Designing a nanobody against a Ligilactobacillus agilis transcriptional regulator

The target is a transcriptional regulator from Ligilactobacillus agilis, or possibly one domain of it.

Target sequence: MDAKKTAKNVRDYFNKQYDKDCMLAGTTLKAVRLNGMPATRSYENHNEVAFINAAEAEQRLEWLRQALDLIEDNFKNDDTDYVKLIELAYVQKLRQVDLAQSWGVTRRKLYDLLLSACIILAGAMKQVSGNRINWIA

Starting nanobody: QVQLVESGGGLVQAGGTLKLSCAASGSTSGIDIMAWYRQAPGKQRELVASIFRGVFTDYADSVKGRFTISKDNAENTLYLRMNSLKPEDTAVYYCKAERVRADGDVDYWGQGTQVTVSS

Folding the sequences together gives this model.
């Protein structure tokens, strides 16, 4: 395994695709909220491609939720809360300086913990997605 | 430094069972990945099974359902239980350990143990 490249694939999802997936799911939810109005006139994204992209976004977010549940179940007795670390670092995008301070670790220790968290998440995502999402390089 | 010593190989009839062991010694803290590889004569070394942090397993398609990888963290020992062995499983089996570091991965290999499956 190339651990640096695996971690980069994980970070790339959160930096490049996660917000798009959340937006596409929200676009789908917004279309539902406007059912009492002509949704076609209000939504240029009511084409077949937009609905397929939203469904794919929802599937990736569901796999991510399942992966985080799987990590929590398997590491509940670990000294490191990997789910919390992933949420703070990659979903809430806290600065690494602030994250290291709030967790009471050095920046070097934080980097090692984040690298481990990315590998664990890549393994969990591969498992829950039936190999459809493979961030392991 | 990590040293890996494989054992449990040998000659077995088709349909038989073997359990391979890989004892890890030295500076074993922080090993993230352990795996079994095999190399048959005239073929490239191939991944058989891996285990991430002692939890997430992965298997080659050719061994799924027959082989089980596990790790005893207290003994620092990796296992491969091989059931329903076939002649095509004949190979030298290697243990691998990887320490994942932000400044570069570190890989360790065992010397290998021979597994021979007769018809």
């Amino acid at each position: 395994m190339d651990a640096k490249k695996t971690a980069k694939n994980v970070r790339d999802y959160f930096n490049k695709q996660y917000d798009k997936d959340c937006m596409l799911a929200g676009t789908t939810l917004k279309a539902v909220r406007l059912n009492g109005m002509p949704a076609t006139r209000s939504y240029e994204n009511h084409n077949e491609v937009a609905f397929i992209n939203a469904a794919e976004a929802e599937q990736r977010l569901e796999w991510l939720r399942q992966a985080l549940d799987l990590i929590e179940d398997n590491f509940k007795n670990d000294d490191t809360d990997y789910v919390k670390l992933i949420e703070l670092a990659y979903v809430q995008k806290l600065r690494q300086v602030d994250l290291a301070q709030s967790w009471g670790v050095t920046r070097r220790k934080l980097y090692d913990l984040l690298l481990s968290a990315c590998i664990i998440l890549a393994g969990a995502m591969k498992q829950v997605s039936g190999n459809r999402i493979n961030w392991i390089a | 430094q990590v040293q890996l010593v494989e054992s449990g190989g040998g000659l077995v009839q088709a349909g038989g069972t073997l359990k391979l062991s890989c004892a890890a010694s030295g500076s074993t803290s922080g090993i993230d990945i352990m795996a079994w590889y095999r190399q048959a004569p005239g073929k490239q070394r191939e991944l058989v099974a891996s285990i991430f942090r002692g939890v997430f397993t992965d298997y080659a398609d050719s061994v799924k359902g027959r082989f089980t990888i596990s790790k005893d963290n207290a003994e620092n020992t990796l296992y491969l239980r091989m059931n329903s062995l076939k002649p095509e499983d004949t190979a030298v089996y290697y243990c691998k350990a990887e320490r994942v570091r932000a400044d570069g991965d570190v890989d360790y290999w065992g010397q290998g143990t021979q597994v021979t499956v007769s018809s």

The site is mostly helical, taking in target residues Leu70 to Phe75 and Arg108 to Gln127, along with Met1, Ala3 and Ile136. Numbering runs sequentially along each chain, without an antibody scheme. Every structure and outcome here is computed, so each verdict comes from a prediction and not from an assay.

Edits are always to the binder, and each candidate is built on and compared with the incumbent, the best design so far.

Problem: Is Arg53Ile with Phe56Tyr and Asp58Ala, all in CDR2, affinity-enhancing, affinity-reducing or neutral?

Solution: Affinity-reducing, by prediction. In the incumbent, Arg53 hydrogen-bonds to target Tyr82, Phe56 rests on target Leu70, Phe75 and Ala124, and Asp58 forms a salt bridge with target Lys126. The candidate has no reliable pose, and no single edit can be blamed.

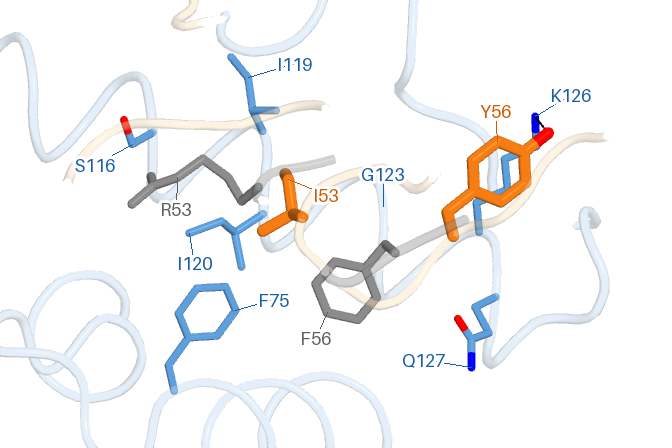
Phe56Tyr and Arg53Ile near target Phe75, Ile120 and Lys126, with old side chains gray, new ones orange and target residues blue. Only one of the repeated predictions is pictured each time, with dashes for its possible hydrogen bonds; the description keeps to bonds found in a majority of the models.

Problem: May I ask whether Val100Phe, in CDR3, is bad news for binding?

Solution: No, the prediction is neither good nor bad. The ring keeps valine's contacts with target Ala3, Leu115 and Ile119 and adds Met1. This nonpolar patch seems to accept either size, but the incumbent stays.

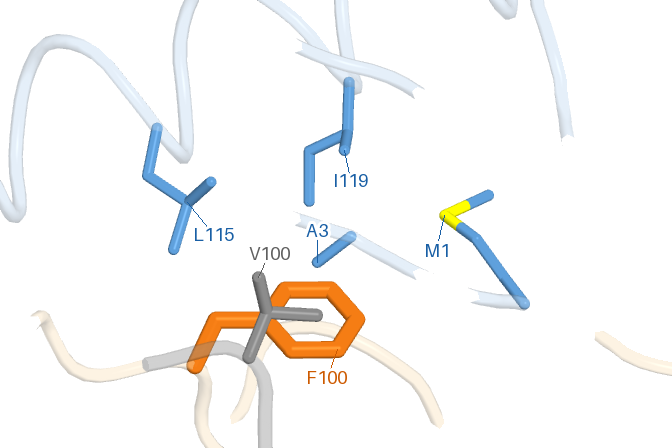
Val100Phe with target Met1, Ala3, Leu115 and Ile119.

Problem: Does Arg101Ser, in CDR3, compromise recognition of the target?

Solution: No, predicted recognition is about the same, and the edit is not kept. Both side chains only graze target Asp112 and Leu115, so arginine's charge probably contributes little.

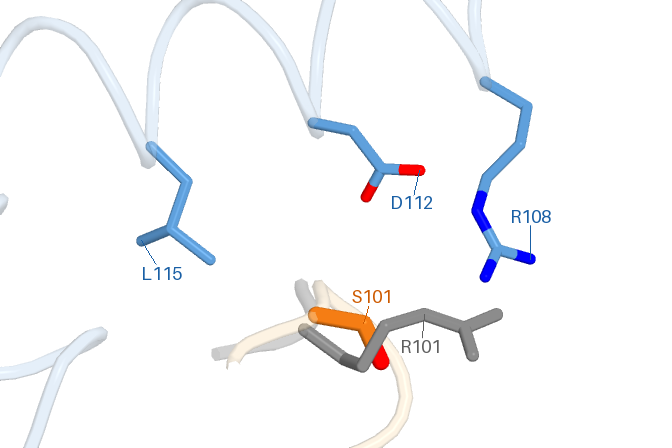
Arg101Ser with target Arg108, Asp112 and Leu115.

Problem: Do Glu98Asp, Val100Ala and Ala102Ile, all in CDR3, weaken or strengthen the association?

Solution: They are predicted to weaken it. Before, Glu98 brushes target Met1, Val100 covers the nonpolar patch, and the Ala102 backbone bonds to target Lys4. Afterwards no dependable pose emerges. Alanine may leave the patch underfilled, though that edit is not isolated.

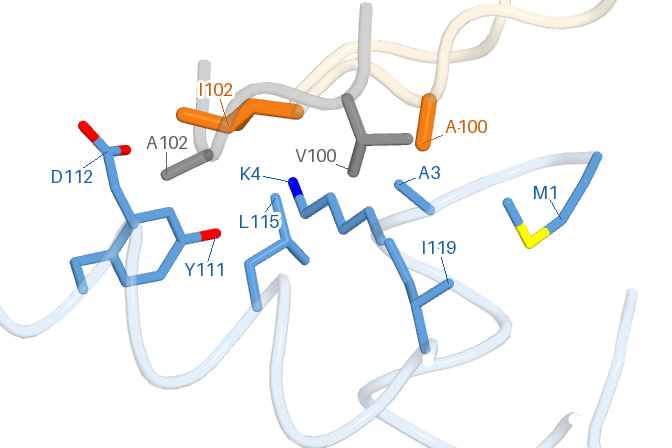
Ala102Ile and Val100Ala with target Lys4, Leu115 and Ile119.

Problem: State whether Arg53Gly, in CDR2, is favourable or unfavourable for binding.

Solution: Highly favourable in the model, and this becomes the incumbent. Arginine's bond to target Tyr82 goes, and its packing on target Phe75 and Ile120 dwindles to a graze. Binder Phe56 trades target Phe75 for Ile71, binder Ile33 reaches target Ile119, and the binder's Thr57 backbone bonds to target Gln127. Removing a long, charged side chain plausibly lets the loop settle against the helices.

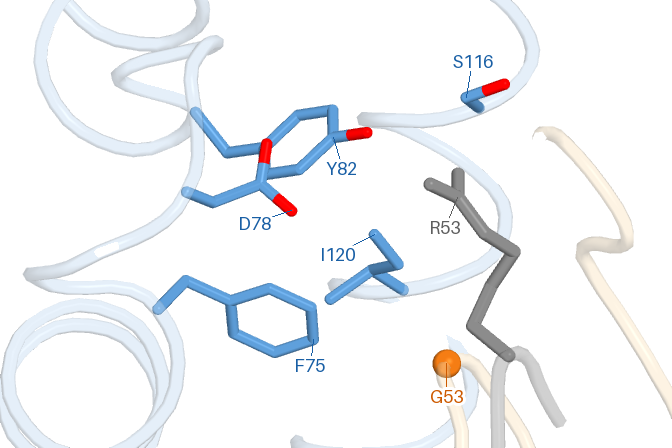
Arg53Gly with target Phe75, Tyr82 and Ile120.

Problem: Good or bad for binding: Phe56Gly, in CDR2?

Solution: Bad, as computed. The ring lies across target Leu70, Ile71, Ile120, Gly123 and Ala124, whereas glycine merely skims Gly123 and Gln127. Binder Val55 shifts onto target Leu70 and Ala124, but apparently cannot replace so much nonpolar surface.

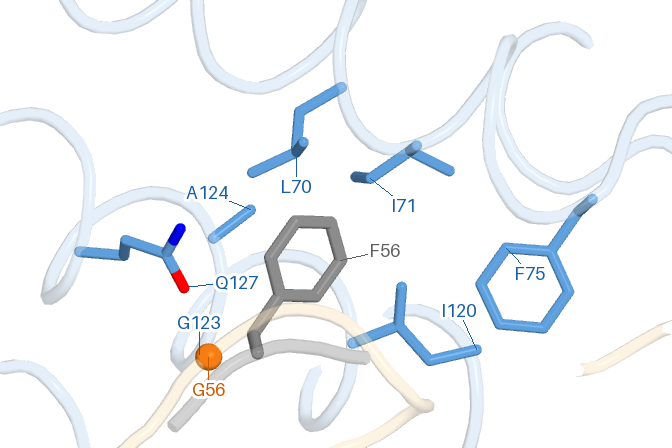
Phe56Gly with target Leu70, Ile71, Ile120 and Ala124.

Problem: How would you classify the effect on affinity of Phe52Ile in CDR2 with Val100Phe and Arg101Thr in CDR3?

Solution: Predicted to be enhancing, and all three edits carry forward. Position 52 moves from target Gly123 and Ile136 to Met1, Ile119 and Ile120. Phe100 again adds target Met1, Thr101 stays peripheral, and backbone bonds to target Gln127 and Lys4 are lost. Better nonpolar packing may outweigh those losses, but the credit belongs to the group.

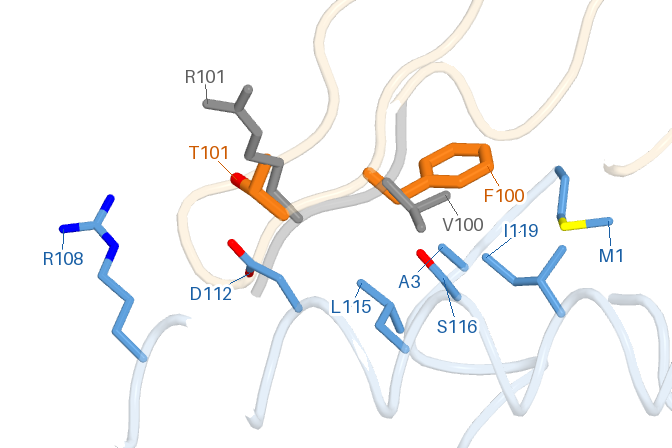
Val100Phe and Arg101Thr with target Met1, Leu115 and Ile119.

Problem: Are Gly54Asn in CDR2 and Thr101Ser in CDR3 bad news for binding?

Solution: Yes, the model says so. Position 54 has no lasting target contact either way, and position 101 still just brushes target Asp112 and Leu115, now with Tyr111. The contacts do not explain the decline.

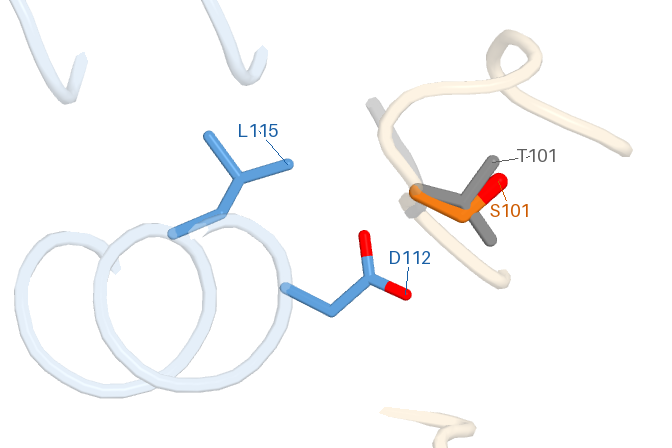
Thr101Ser with target Asp112 and Leu115.

Problem: Do Gly53Ser, Val55Pro and Phe56Tyr, all in CDR2, compromise recognition?

Solution: Yes, predicted recognition suffers severely. The incumbent sets Val55 against target Asn74 and Phe75, with Phe56 on its nonpolar bed, while the candidate cannot be placed with confidence. Lost glycine flexibility, a rigid proline or a buried hydroxyl could each contribute.

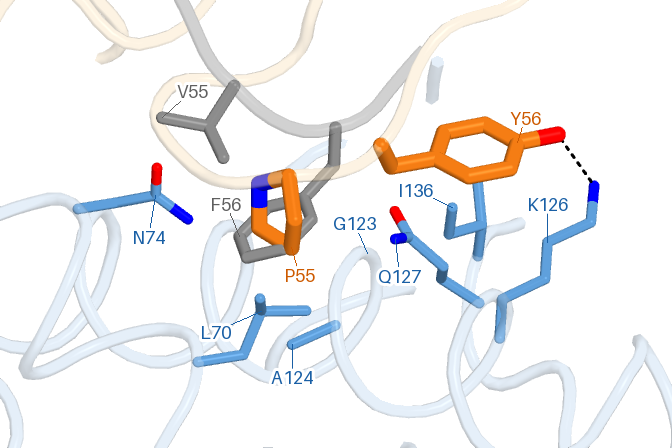
Phe56Tyr and Val55Pro with target Leu70, Asn74 and Ala124.

Problem: Does Ile52Arg, in CDR2, weaken or strengthen the association?

Solution: It weakens the modelled association greatly, leaving no trustworthy pose. Isoleucine nestles among target Met1, Ile119 and Ile120, where a long, charged side chain would probably be costly to bury.

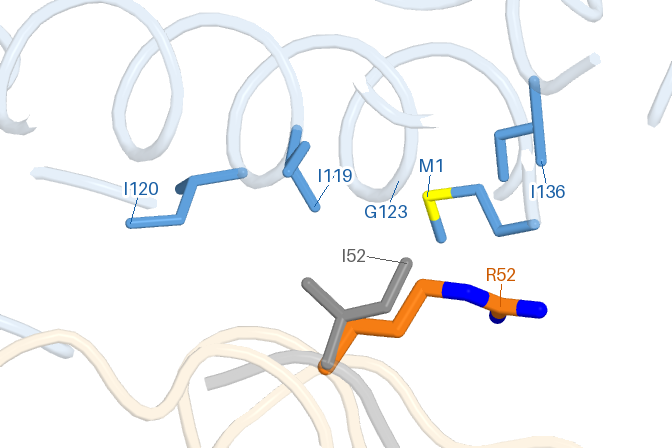
Ile52Arg with target Met1, Ile119 and Ile120.

Problem: Is Asp103Asn, in CDR3, favourable or unfavourable?

Solution: Neither; it looks neutral in the prediction, and the incumbent stands. The salt bridge to target Arg108 fades to a light touch, which suggests that this charge pair adds little.

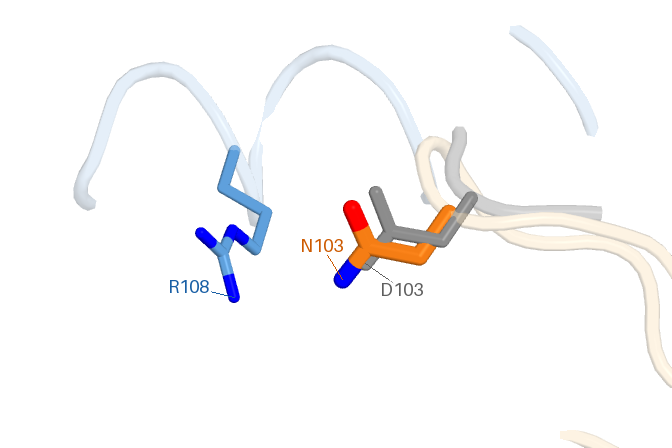
Asp103Asn with target Arg108.

Problem: Good or bad for binding: Thr101Gly with Asp107Tyr, both in CDR3?

Solution: Good, by prediction, and the pair enters the incumbent. Gly101 grazes target Tyr111 as well as Asp112 and Leu115. Tyr107 brushes target Met1, where aspartate had no stable contact, and binder Asp32 gains packing on target Ile119. The loop may sit more comfortably, though either edit could be responsible.

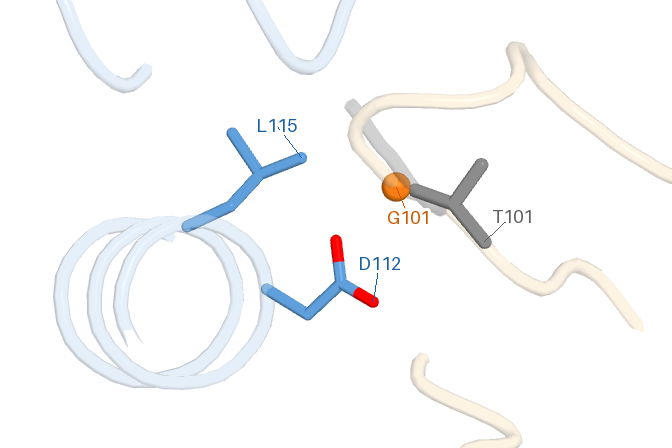
Thr101Gly with target Asp112 and Leu115.

Problem: Classify Ile52Asn with Val55Lys, both in CDR2, as enhancing, reducing or neutral for affinity.

Solution: Sharply reducing, as modelled. Asn52 still meets target Ile119 and bonds to its backbone, but gives up Met1 and Ile120. Lys55 keeps valine's contacts with target Asn74 and Phe75. Polar groups probably suit these largely nonpolar surroundings poorly, although the two effects cannot be separated.

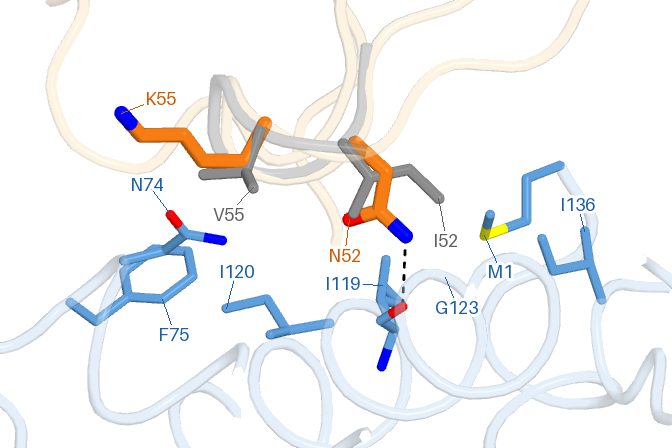
Ile52Asn and Val55Lys with target Asn74, Phe75, Ile119 and Ile120.

Problem: Might Gly101Met with Tyr107Leu, both in CDR3, be bad news for binding?

Solution: Yes, predicted binding falls. Met101 only skims target Asp112 and Leu115, Leu107 loses the touch on target Met1, and binder Asp32 leaves target Ile119. Binder Ala102 regains its backbone bond to target Lys4, apparently without making up the difference.

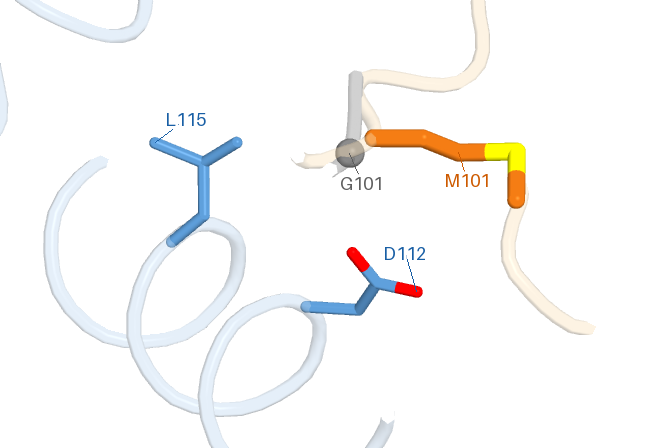
Gly101Met with target Asp112 and Leu115.

Problem: Do Gly53Asn in CDR2 and Phe100Trp in CDR3 compromise recognition?

Solution: Yes, badly, according to the prediction. Beforehand, Gly53 lies lightly by target Phe75 and Phe100 covers target Met1, Ala3, Leu115 and Ile119; afterwards no credible pose is found. Both edits add bulk, and either might crowd the interface.

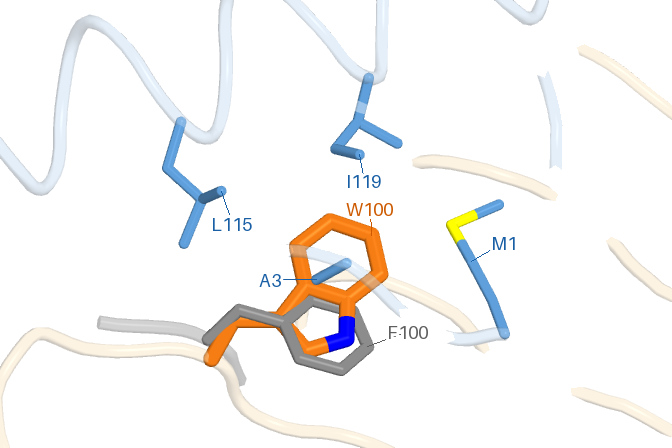
Phe100Trp with target Met1, Ala3, Leu115 and Ile119.

Problem: Does Phe56Gln in CDR2, with Glu98Met and Asp103Glu in CDR3, weaken or strengthen the association?

Solution: The computed association is much weaker. Gln56 bonds to the backbone of target Gln127 but abandons Leu70, Ile71 and Ala124. Met98 loses a slight contact with target Met1, while Glu103 preserves the salt bridge to target Arg108. Losing the ring is the likeliest cause, given Phe56Gly, but is not isolated here.

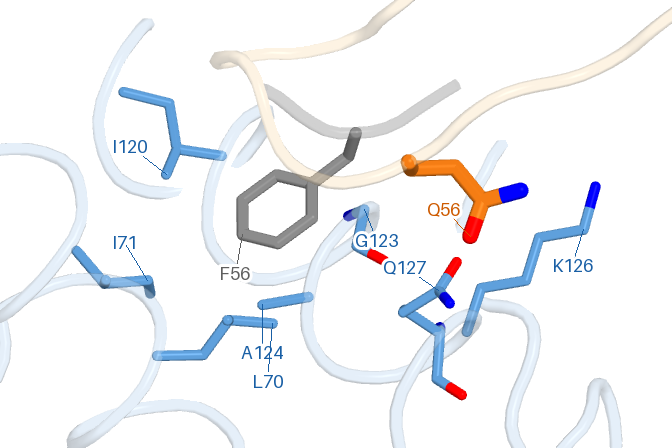
Phe56Gln with target Leu70, Ile71, Ala124 and Gln127.

The best design overall carries Phe52Ile, Arg53Gly, Val100Phe, Arg101Gly and Asp107Tyr. It has a confidently modelled interface and is predicted to bind far better than the start.

Final nanobody: QVQLVESGGGLVQAGGTLKLSCAASGSTSGIDIMAWYRQAPGKQRELVASIIGGVFTDYADSVKGRFTISKDNAENTLYLRMNSLKPEDTAVYYCKAERFGADGDVYYWGQGTQVTVSS

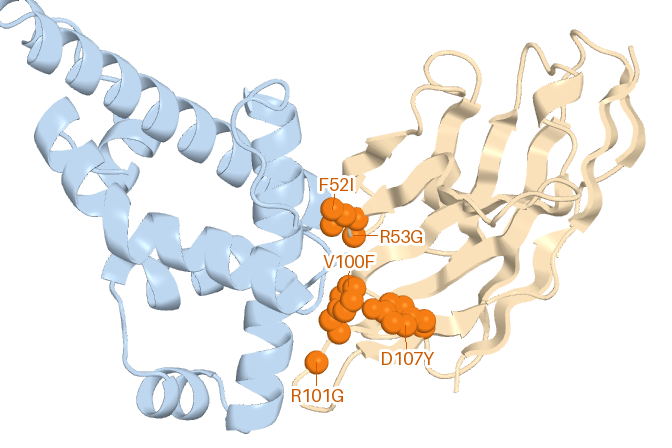
The final complex, with the target pale blue, the binder pale orange and side chains that differ from the start as orange spheres.

What does this target want? The predictions favor a nonpolar core: isoleucine at binder position 52 against target Met1, Ile119 and Ile120, valine at 55 against target Asn74 and Phe75, and phenylalanine at 56 across target Leu70, Ile71 and Ala124. At 100, valine or phenylalanine serves to cover target Leu115 and Ile119. Glycine at 53 brings the clearest single gain, while Gly101 and Tyr107 are supported only as a pair.

Around that core, binder Asp32 hydrogen-bonds to target Ser116, and binder Asp58 and Asp103 pair with target Lys126 and Arg108, though the latter bridge looks dispensable. The predictions argue against arginine at 52 or 53 and against removing the ring at 56. Less certainly, since these edits come in groups, they discourage polar replacements at 52, 55 and 56, and alanine or tryptophan at 100.